# Guess the Mutation: A Nanobody Against a PHP Domain-Containing Protein

The target is a PHP domain-containing protein from Clostridium sp., and the binder is a nanobody.

Target sequence: MLMKGDFHMHSTCSDGNLSPTELVRYAKKRKVDIISLTDHNNCDGLDEAINEGKRSDIVVIPGVELSTKYKENRVHILGYFKDDSY

Starting nanobody, the first baseline: QVQLVESGGGLVQAGGSLRLSCAASGYVDGILIMGWFRQAPGKEREGVAAMTLRDGRRLYADSVKGRFTISRDKGKNTVYLQMDSLKPEDTATYYCAAGVEEQDDSFFTHWGQGTQVTVSS

Folding the sequences together gives this model.
Amino acid sequence: MLMKGDFHMHSTCSDGNLSPTELVRYAKKRKVDIISLTDHNNCDGLDEAINEGKRSDIVVIPGVELSTKYKENRVHILGYFKDDSY
Amino acid sequence: QVQLVESGGGLVQAGGSLRLSCAASGYVDGILIMGWFRQAPGKEREGVAAMTLRDGRRLYADSVKGRFTISRDKGKNTVYLQMDSLKPEDTATYYCAAGVEEQDDSFFTHWGQGTQVTVSS
């Protein structure tokens, strides 16, 4: 079934338990077509995930989860990149 | 804030071809992915093809691989679905969809109103 996705995932580059490669391979086993790696405050895993996505036929959208504060509250914002300038 | 308008549907005999178009307008800068879904009467909506706008990665349902091609016009936010070697089982309403940045897990959040494709024997 086409168009199943997970757009909020963390790898070992932040607080997740799977490497970027393992996340992509796990998505393939679960028959997910599209994922986004959105590690906390870093983009260190994105090239690895994108490269494995090409090998595994999984679309990987590069992303990040930014932690910030607004009016004394901690806020998490998901960002997605439209190009390779991460 | 994003509007999607499909065109190109119609009636065609099995083995024929159609080309669907989807024009995006409004606030198009936030679109990450565009794609096509279809729904036949009495069936669930299913994904057909999708394309990322960043790097042109393409996805196809297994049932359409080798027969359908998704493409885009550079600079116009228009995607196309070229449908060749059409079969009666391709008969459905075809919907254009767009994925934009969201705070939750919903990715395809904008939908066109659909265009009918009917493939006769």

All structures and binding outcomes here are computed estimates, not measurements, and would need experiments to confirm them.

## 1. R54F, E101P, D104H, F107P

Four mutations arrive together. In CDR2, the baseline's R54 lies against the target's K82 and D83 and forms a salt bridge with D84. In CDR3, E101 only grazes G79 and Y80, D104 has no steady contact, and F107 sits against F7 and I61.

Would the R54F, E101P, D104H, F107P mutant bind the target less well than the baseline?

Prediction: No, it would bind better, and it becomes the new baseline. F54 now covers the target's P62 as well as K82, D83 and D84, while P101 gains contact with F7 and Y80. H104 makes only a light touch on G5, and P107 keeps F7 but swaps I61 for I34. A likely reason is that greater nonpolar contact outweighs the lost salt bridge, though the four mutations cannot be separated.

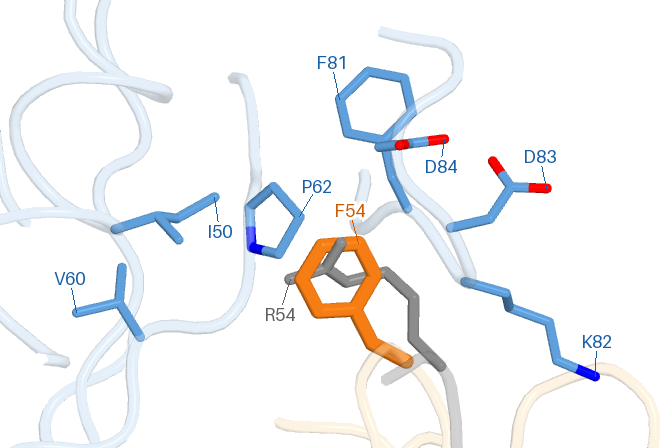
R54F in close-up, with the old side chain gray, the new one orange and the target's residues, including P62, K82, D83 and D84, in blue. Only one of the repeated predictions is pictured each time, with dashes for its possible hydrogen bonds; only those that persist from model to model count as bonds in the text.

## 2. F108A

F108 is near the end of CDR3. In the baseline, its aromatic ring rests against the target's M3.

How would you summarise the binding consequence of F108A?

Prediction: Sharply reduced binding, so the baseline stays. The model finds no placement of this mutant that can be trusted, so there are no new contacts to read. Alanine has only a small methyl side chain, and the likely cost is the loss of most of the nonpolar surface that F108 offers to M3. As the only mutation here, F108A carries the whole predicted effect.

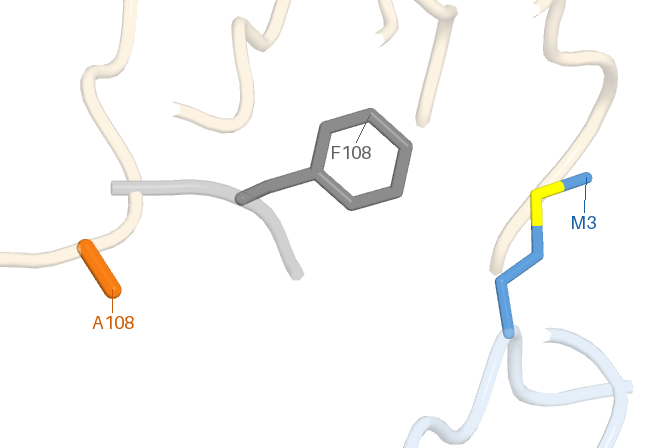
F108A in close-up beside the target's M3, with the mutant laid onto the earlier design's pose.

## 3. R57Q

R57 belongs to CDR2. Its side chain hydrogen-bonds to the backbone of the target's I58 and lies along K54 and V59.

What does R57Q do to the strength of the complex?

Prediction: It strengthens it, and the mutant becomes the baseline. Q57 keeps its contact with the target's V59, but the hydrogen bond to I58 and the contact with K54 are absent from this model. Fewer contacts do not explain a gain. One possible reason is charge: arginine and the target's K54 are both positive, and neutral glutamine removes that repulsion.

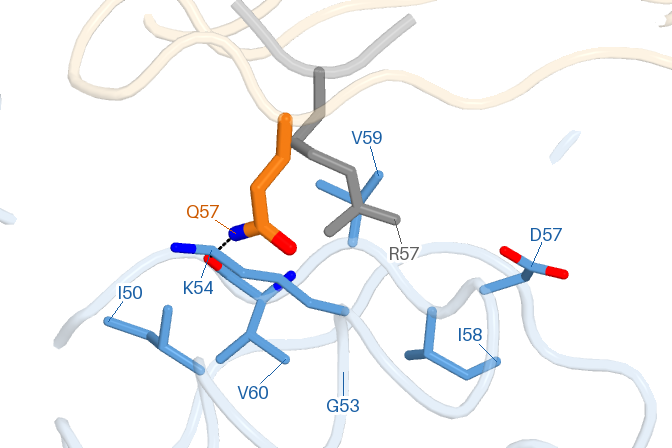
R57Q in close-up, with the target's G53, K54, D57, I58 and V59 among the residues drawn.

## 4. D29S, T52S, D105H

D29, in CDR1, hydrogen-bonds through its backbone to the target's K82. T52, in CDR2, lightly touches V59. D105, in CDR3, shares a backbone-to-backbone hydrogen bond with G5.

Is the D29S, T52S, D105H mutant likely to hurt the interaction with the target?

Prediction: No, it should actually help, and it becomes the baseline. S29 keeps the backbone bond to K82, S52 lightly touches V59 and I61, and H105 trades its bond with G5 for contact with the target's D6. Elsewhere, the binder's I31 gains a backbone bond to K82, Q57 gains a side-chain bond to the backbone of G53, and L59 exchanges M3 for V59. Removing an acidic side chain close to the acidic D6 may contribute, but the three mutations share the credit.

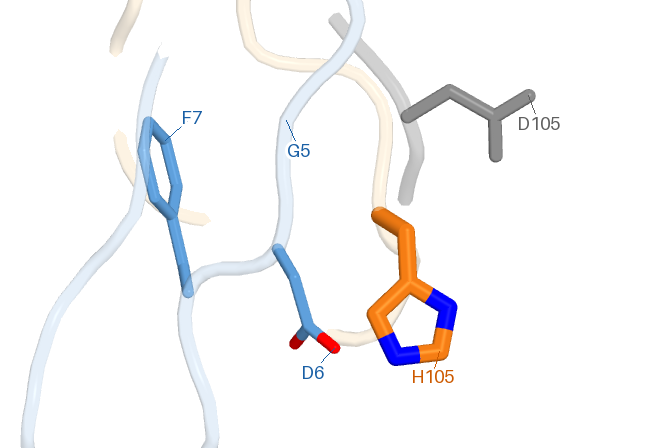
D105H in close-up, with the target's G5, D6 and F7.

## 5. S29D, Q57R, P107F

Each of these mutations restores a residue from the starting nanobody. S29 bonds to the target's K82 through its backbone. The side chain of Q57 bonds to the backbones of G53 and I58 and lies against K54 and V59. P107 nestles among K4, G5, F7 and I34.

Compared with the baseline, does the S29D, Q57R, P107F mutant have improved binding to the target?

Prediction: No, binding declines, and the baseline stays. D29 loses its backbone bond and just grazes K82. R57 keeps all of Q57's contacts and adds a salt bridge with the target's D57. F107 gives up K4 but reaches D6, while neighbouring F108 loses M3. Perhaps the larger side chain at 107 disturbs F108, but the grouped mutations leave this unproven.

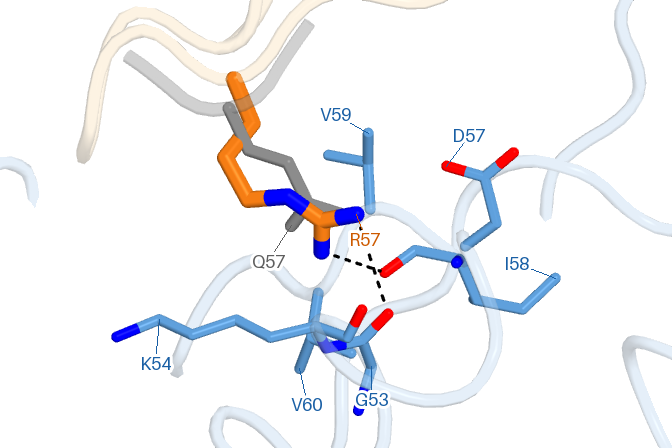
Q57R in close-up, with the target's G53, K54, D57, I58 and V59 among the residues drawn.

## 6. I33V, D55N, V100T

I33, in CDR1, presses against the target's I34. D55, in CDR2, has faint contact with I50 and K54. V100, in CDR3, has no steady partner.

Good or bad for binding: I33V, D55N, V100T?

Prediction: Good, and the mutant becomes the baseline. V33 stays nonpolar and contacts both I34 and I61 of the target. N55 keeps the same faint contacts, and T100 gains a light touch on F7. The slightly smaller valine may suit this nonpolar patch better, but the contact changes are modest and do not show which mutation matters.

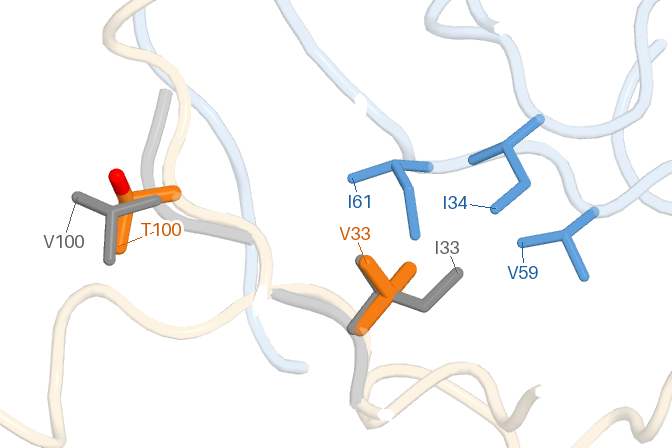
I33V and V100T in close-up, with the target's I34, V59 and I61.

## 7. A50D, H105N

A50, in CDR2, sits against the target's M3. H105, in CDR3, lightly touches G5 and D6.

Would the A50D, H105N mutant bind the target less well than the baseline?

Prediction: Yes, much less well, so the baseline stays. The model offers no dependable placement, and neither D50 nor N105 has contacts that can be interpreted. A plausible problem is D50, which would put a negative charge where a small nonpolar side chain meets M3. This pair alone cannot show which mutation is responsible.

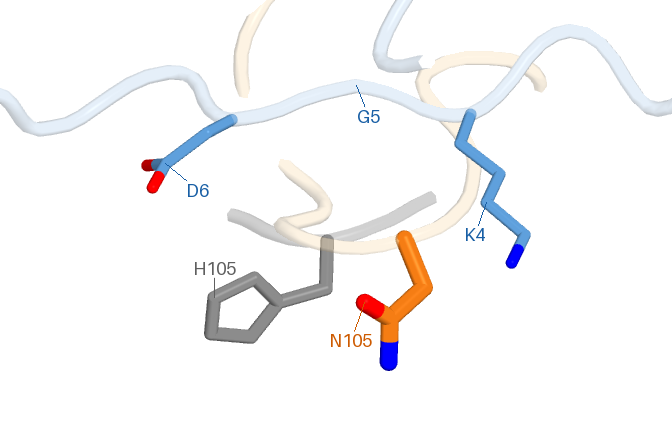
H105N in close-up near the target's K4, G5 and D6, with the mutant laid onto the earlier design's pose.

## 8. F54I, T100I, F108Y

F54, in CDR2, spans the target's I50, P62, K82, D83, D84 and Y86. In CDR3, T100 grazes F7, and F108 fits against M3 and I34.

How would you summarise the binding consequence of F54I, T100I, F108Y?

Prediction: Reduced binding, so the baseline stays. I54 gains I61 but loses I50, D84 and Y86. I100 has no steady contact, and Y108 keeps only a faint touch on I34. A50 also loses M3, and backbone bonds from I31 to K82 and from H104 to F7 disappear, although L32 gains K82 and P101 gains F7. The smaller, non-aromatic I54 probably covers less of the target, but all three mutations may contribute.

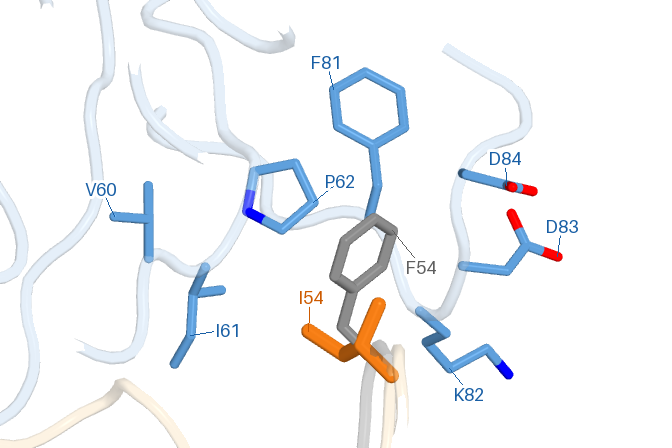
F54I in close-up, with the target's P62, K82, D83 and D84 among the residues drawn.

## 9. S52F, P107V

S52, in CDR2, contacts the target's V59. P107, in CDR3, contacts K4, G5, F7 and I34.

What does S52F, P107V do to the strength of the complex?

Prediction: It weakens it greatly, and the baseline stays. No reliable placement emerges, so the contacts of F52 and V107 remain unknown. Phenylalanine is far larger than serine and may not fit at position 52, but the loss of proline at 107 could matter just as much.

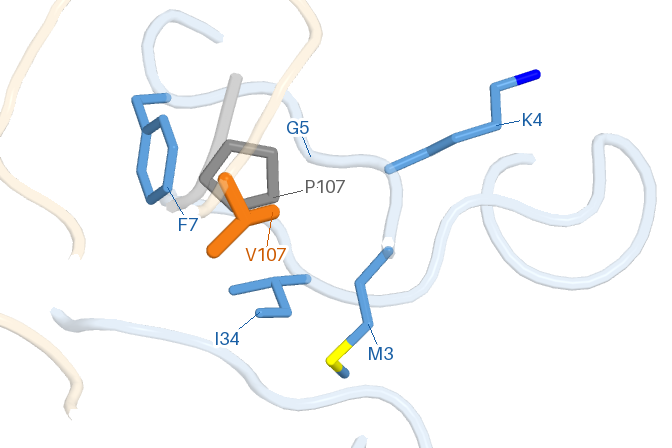
P107V in close-up, with the target's M3, K4, G5, F7 and I34.

## 10. H104Y

H104, in CDR3, forms a backbone-to-backbone hydrogen bond with the target's F7, and its side chain rests on H8 and L78.

Is H104Y likely to hurt the interaction with the target?

Prediction: No, the interaction probably stays the same, so the baseline is kept. Y104 reproduces every one of those contacts. Both side chains are aromatic, and this spot seems able to accept either.

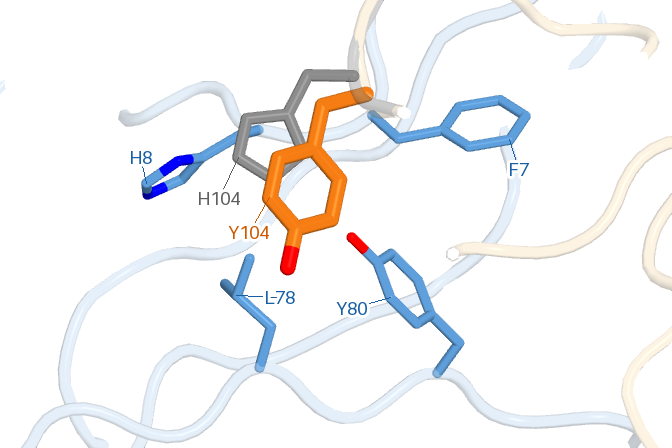
H104Y in close-up, with the target's F7, H8, L78 and Y80.

## 11. V28T

V28 lies at the start of CDR1, where it has only slight contact with the target's K82.

Compared with the baseline, does the V28T mutant have improved binding to the target?

Prediction: No, binding is on a par, and the baseline stays. T28 has no steady contact with the target. Since V28 contributes so little contact to begin with, exchanging it for a similarly sized side chain probably has little to disturb.

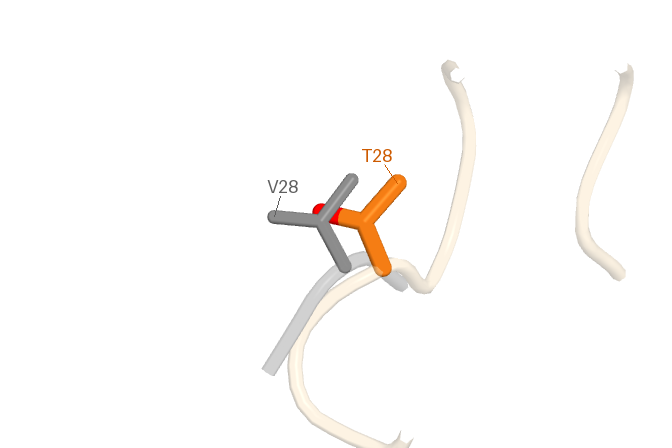
V28T in close-up, with no target residue near enough to be drawn.

## 12. L32W, L53Y, P101A

L32, in CDR1, sits against the target's F7, I61 and Y80. L53, in CDR2, brushes K82. P101, in CDR3, contacts Y80.

Good or bad for binding: L32W, L53Y, P101A?

Prediction: Bad, so the baseline stays. W32 keeps all three of L32's partners and A101 keeps Y80, but Y53 loses its light touch on K82. Nearby, V33 loses I34 and H104 loses H8. The much bulkier tryptophan may unsettle its neighbours, but the contacts do not settle which mutation is to blame.

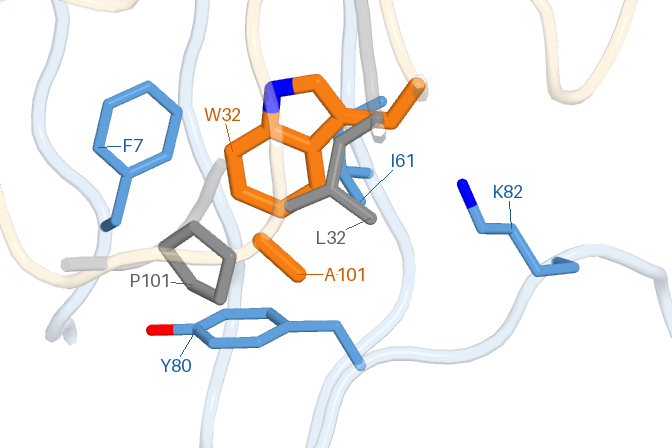
L32W and P101A in close-up, with the target's F7, I61, Y80 and K82.

## 13. H105N

This mutation now appears by itself. H105, in CDR3, lightly touches the target's G5 and D6.

Would the H105N mutant bind the target less well than the baseline?

Prediction: No, about as well, and the baseline stays. N105 retains a light touch on G5 and loses the one on D6. Both side chains are polar and their contacts are slight, which probably explains the small effect. The result also shifts suspicion in the earlier A50D, H105N pair towards A50D.

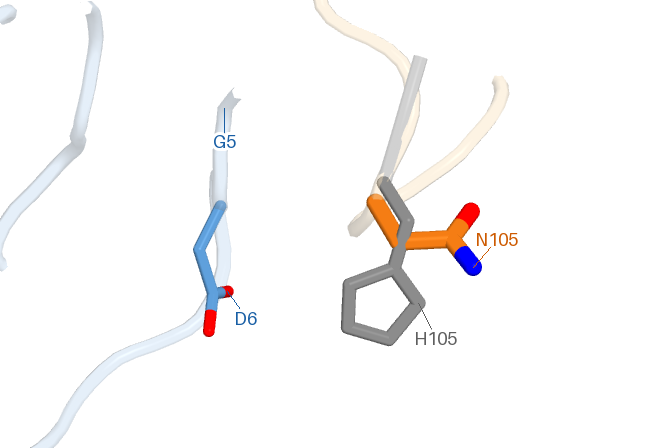
H105N in close-up, with the target's G5 and D6.

## 14. L53E, R58T

Both mutations are in CDR2. L53 skims the target's K82, while R58 has no steady contact.

How would you summarise the binding consequence of L53E, R58T?

Prediction: Enhanced binding, and the mutant becomes the baseline. E53 still only skims K82, and T58 remains without a steady partner. V28 gains a backbone hydrogen bond to K82, while H104 loses H8. Negative E53 may be attracted to positive K82, but R58T also changes the binder's charge, so the benefit cannot be assigned to either mutation.

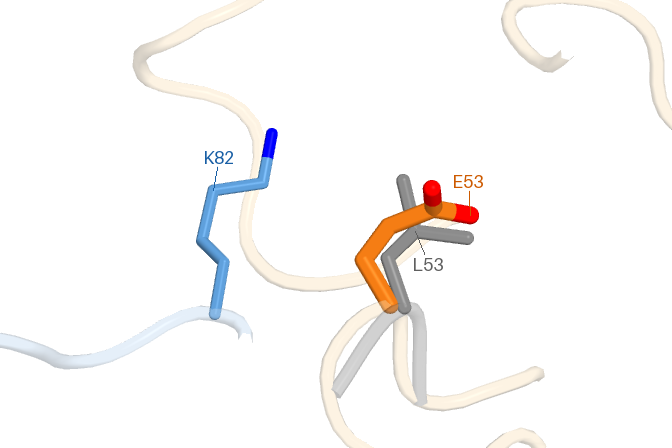
L53E in close-up, with the target's K82.

## 15. I31M, N55I, F108Y

I31, in CDR1, hydrogen-bonds through its backbone to the target's K82. N55, in CDR2, faintly touches I50 and K54. F108, in CDR3, rests against M3 and I34.

What does I31M, N55I, F108Y do to the strength of the complex?

Prediction: It weakens it greatly, so the baseline stays. M31 loses the backbone bond, as does V28 nearby. I55 makes firmer contact with K54. Y108 keeps M3 and gains a side-chain bond to the backbone of L2, but loses I34. P107 also loses G5, although H105 gains a backbone bond with it. Tyrosine's polar hydroxyl may suit this nonpolar site poorly, but the blame is shared among three mutations.

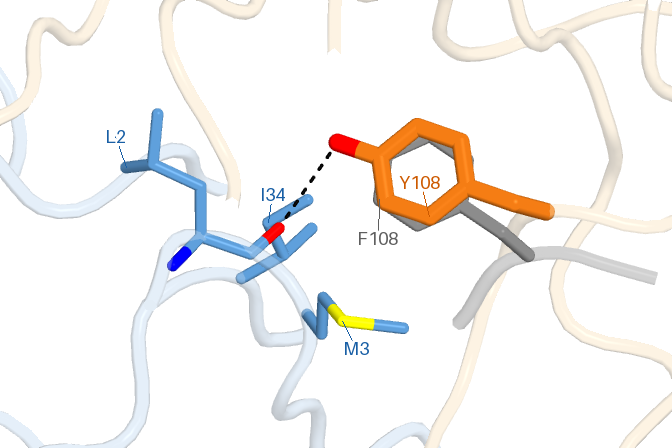
F108Y in close-up, with the target's L2, M3 and I34.

## 16. P107M, F108M

These neighbours share the tip of the CDR3 contact. P107 meets the target's K4, G5, F7 and I34, while F108 meets M3 and I34.

Is P107M, F108M likely to hurt the interaction with the target?

Prediction: Yes, it likely hurts it badly, and the baseline stays. M107 reaches M3 but loses G5 and F7, while M108 has no steady contact at all. S52 also loses V59. Methionine is nonpolar but lacks an aromatic ring, so nonpolar character alone may not be enough at 108. The pair does not separate the two effects.

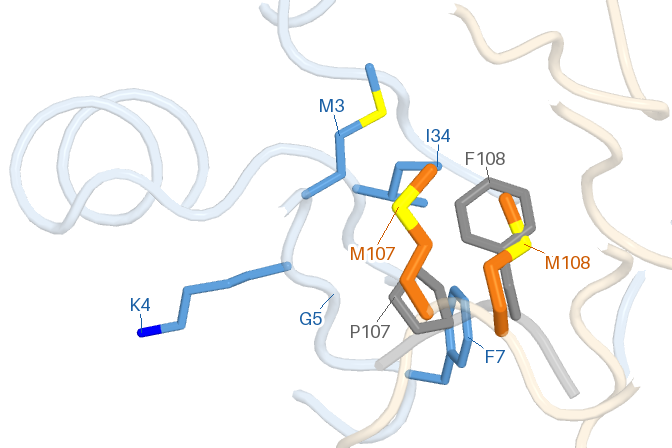
P107M and F108M in close-up, with the target's M3, K4, G5, F7 and I34.

## 17. L59Y, T100I, P107L

L59, in CDR2, contacts the target's D33, D57 and V59. T100, in CDR3, has no steady contact in this baseline. P107 still contacts K4, G5, F7 and I34.

Compared with the baseline, does the L59Y, T100I, P107L mutant have improved binding to the target?

Prediction: No, binding declines greatly, and the baseline stays. Y59 keeps D33 and gains M3, but loses D57 and V59. I100 still has no steady contact. L107 keeps all of P107's partners and adds M3, while S52 loses V59. The larger, more polar tyrosine may fit poorly at 59, but contacts alone do not explain so large a drop.

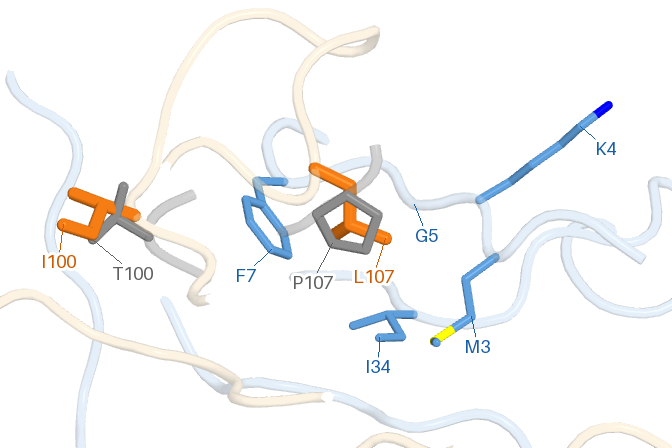
P107L and T100I in close-up, with the target's M3, K4, G5, F7 and I34.

## The best design

The best design overall is the L53E, R58T mutant, which also carries every mutation adopted before it. Its binding is predicted to be far stronger than that of the starting nanobody.

Final nanobody: QVQLVESGGGLVQAGGSLRLSCAASGYVSGILVMGWFRQAPGKEREGVAAMSEFNGQTLYADSVKGRFTISRDKGKNTVYLQMDSLKPEDTATYYCAAGTPEQHHSPFTHWGQGTQVTVSS

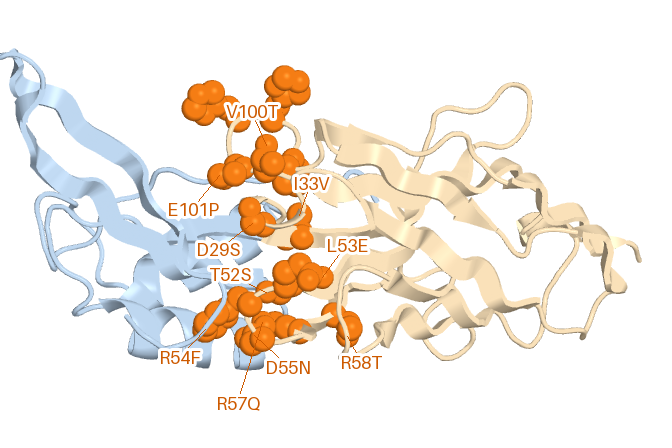
The whole final complex, with the target pale blue, the binder pale orange and the side chains that differ from the start shown as orange spheres.

## What this target wants from a binder

The predictions favor a mostly nonpolar CDR3 contact. F108 is the clearest case: alanine alone is predicted to be very harmful, and the mutants carrying tyrosine or methionine there also fare worse. Its aromatic ring meets the target's M3 and I34. Beside it, proline is favored at 107. Mutants with phenylalanine, valine, methionine or leucine there all do worse, though always alongside other mutations.

In CDR2, a broad aromatic side chain seems to suit position 54, next to the target's P62, K82, D83 and D84. Position 50 favors a small, nonpolar residue against M3, and a negative charge there looks risky. Neutral glutamine is favored over arginine at 57, near K54. Keep 52 small and 59 nonpolar, with less certainty, since their larger replacements were tried only in groups.

In CDR1, the predictions favor nonpolar residues at 32 and 33, and backbone hydrogen bonds from the loop to the target's K82. Glutamate at 53 may help near that lysine. Positions 28, 104 and 105 tolerate the single mutations tried, so they offer room for change but little expected gain.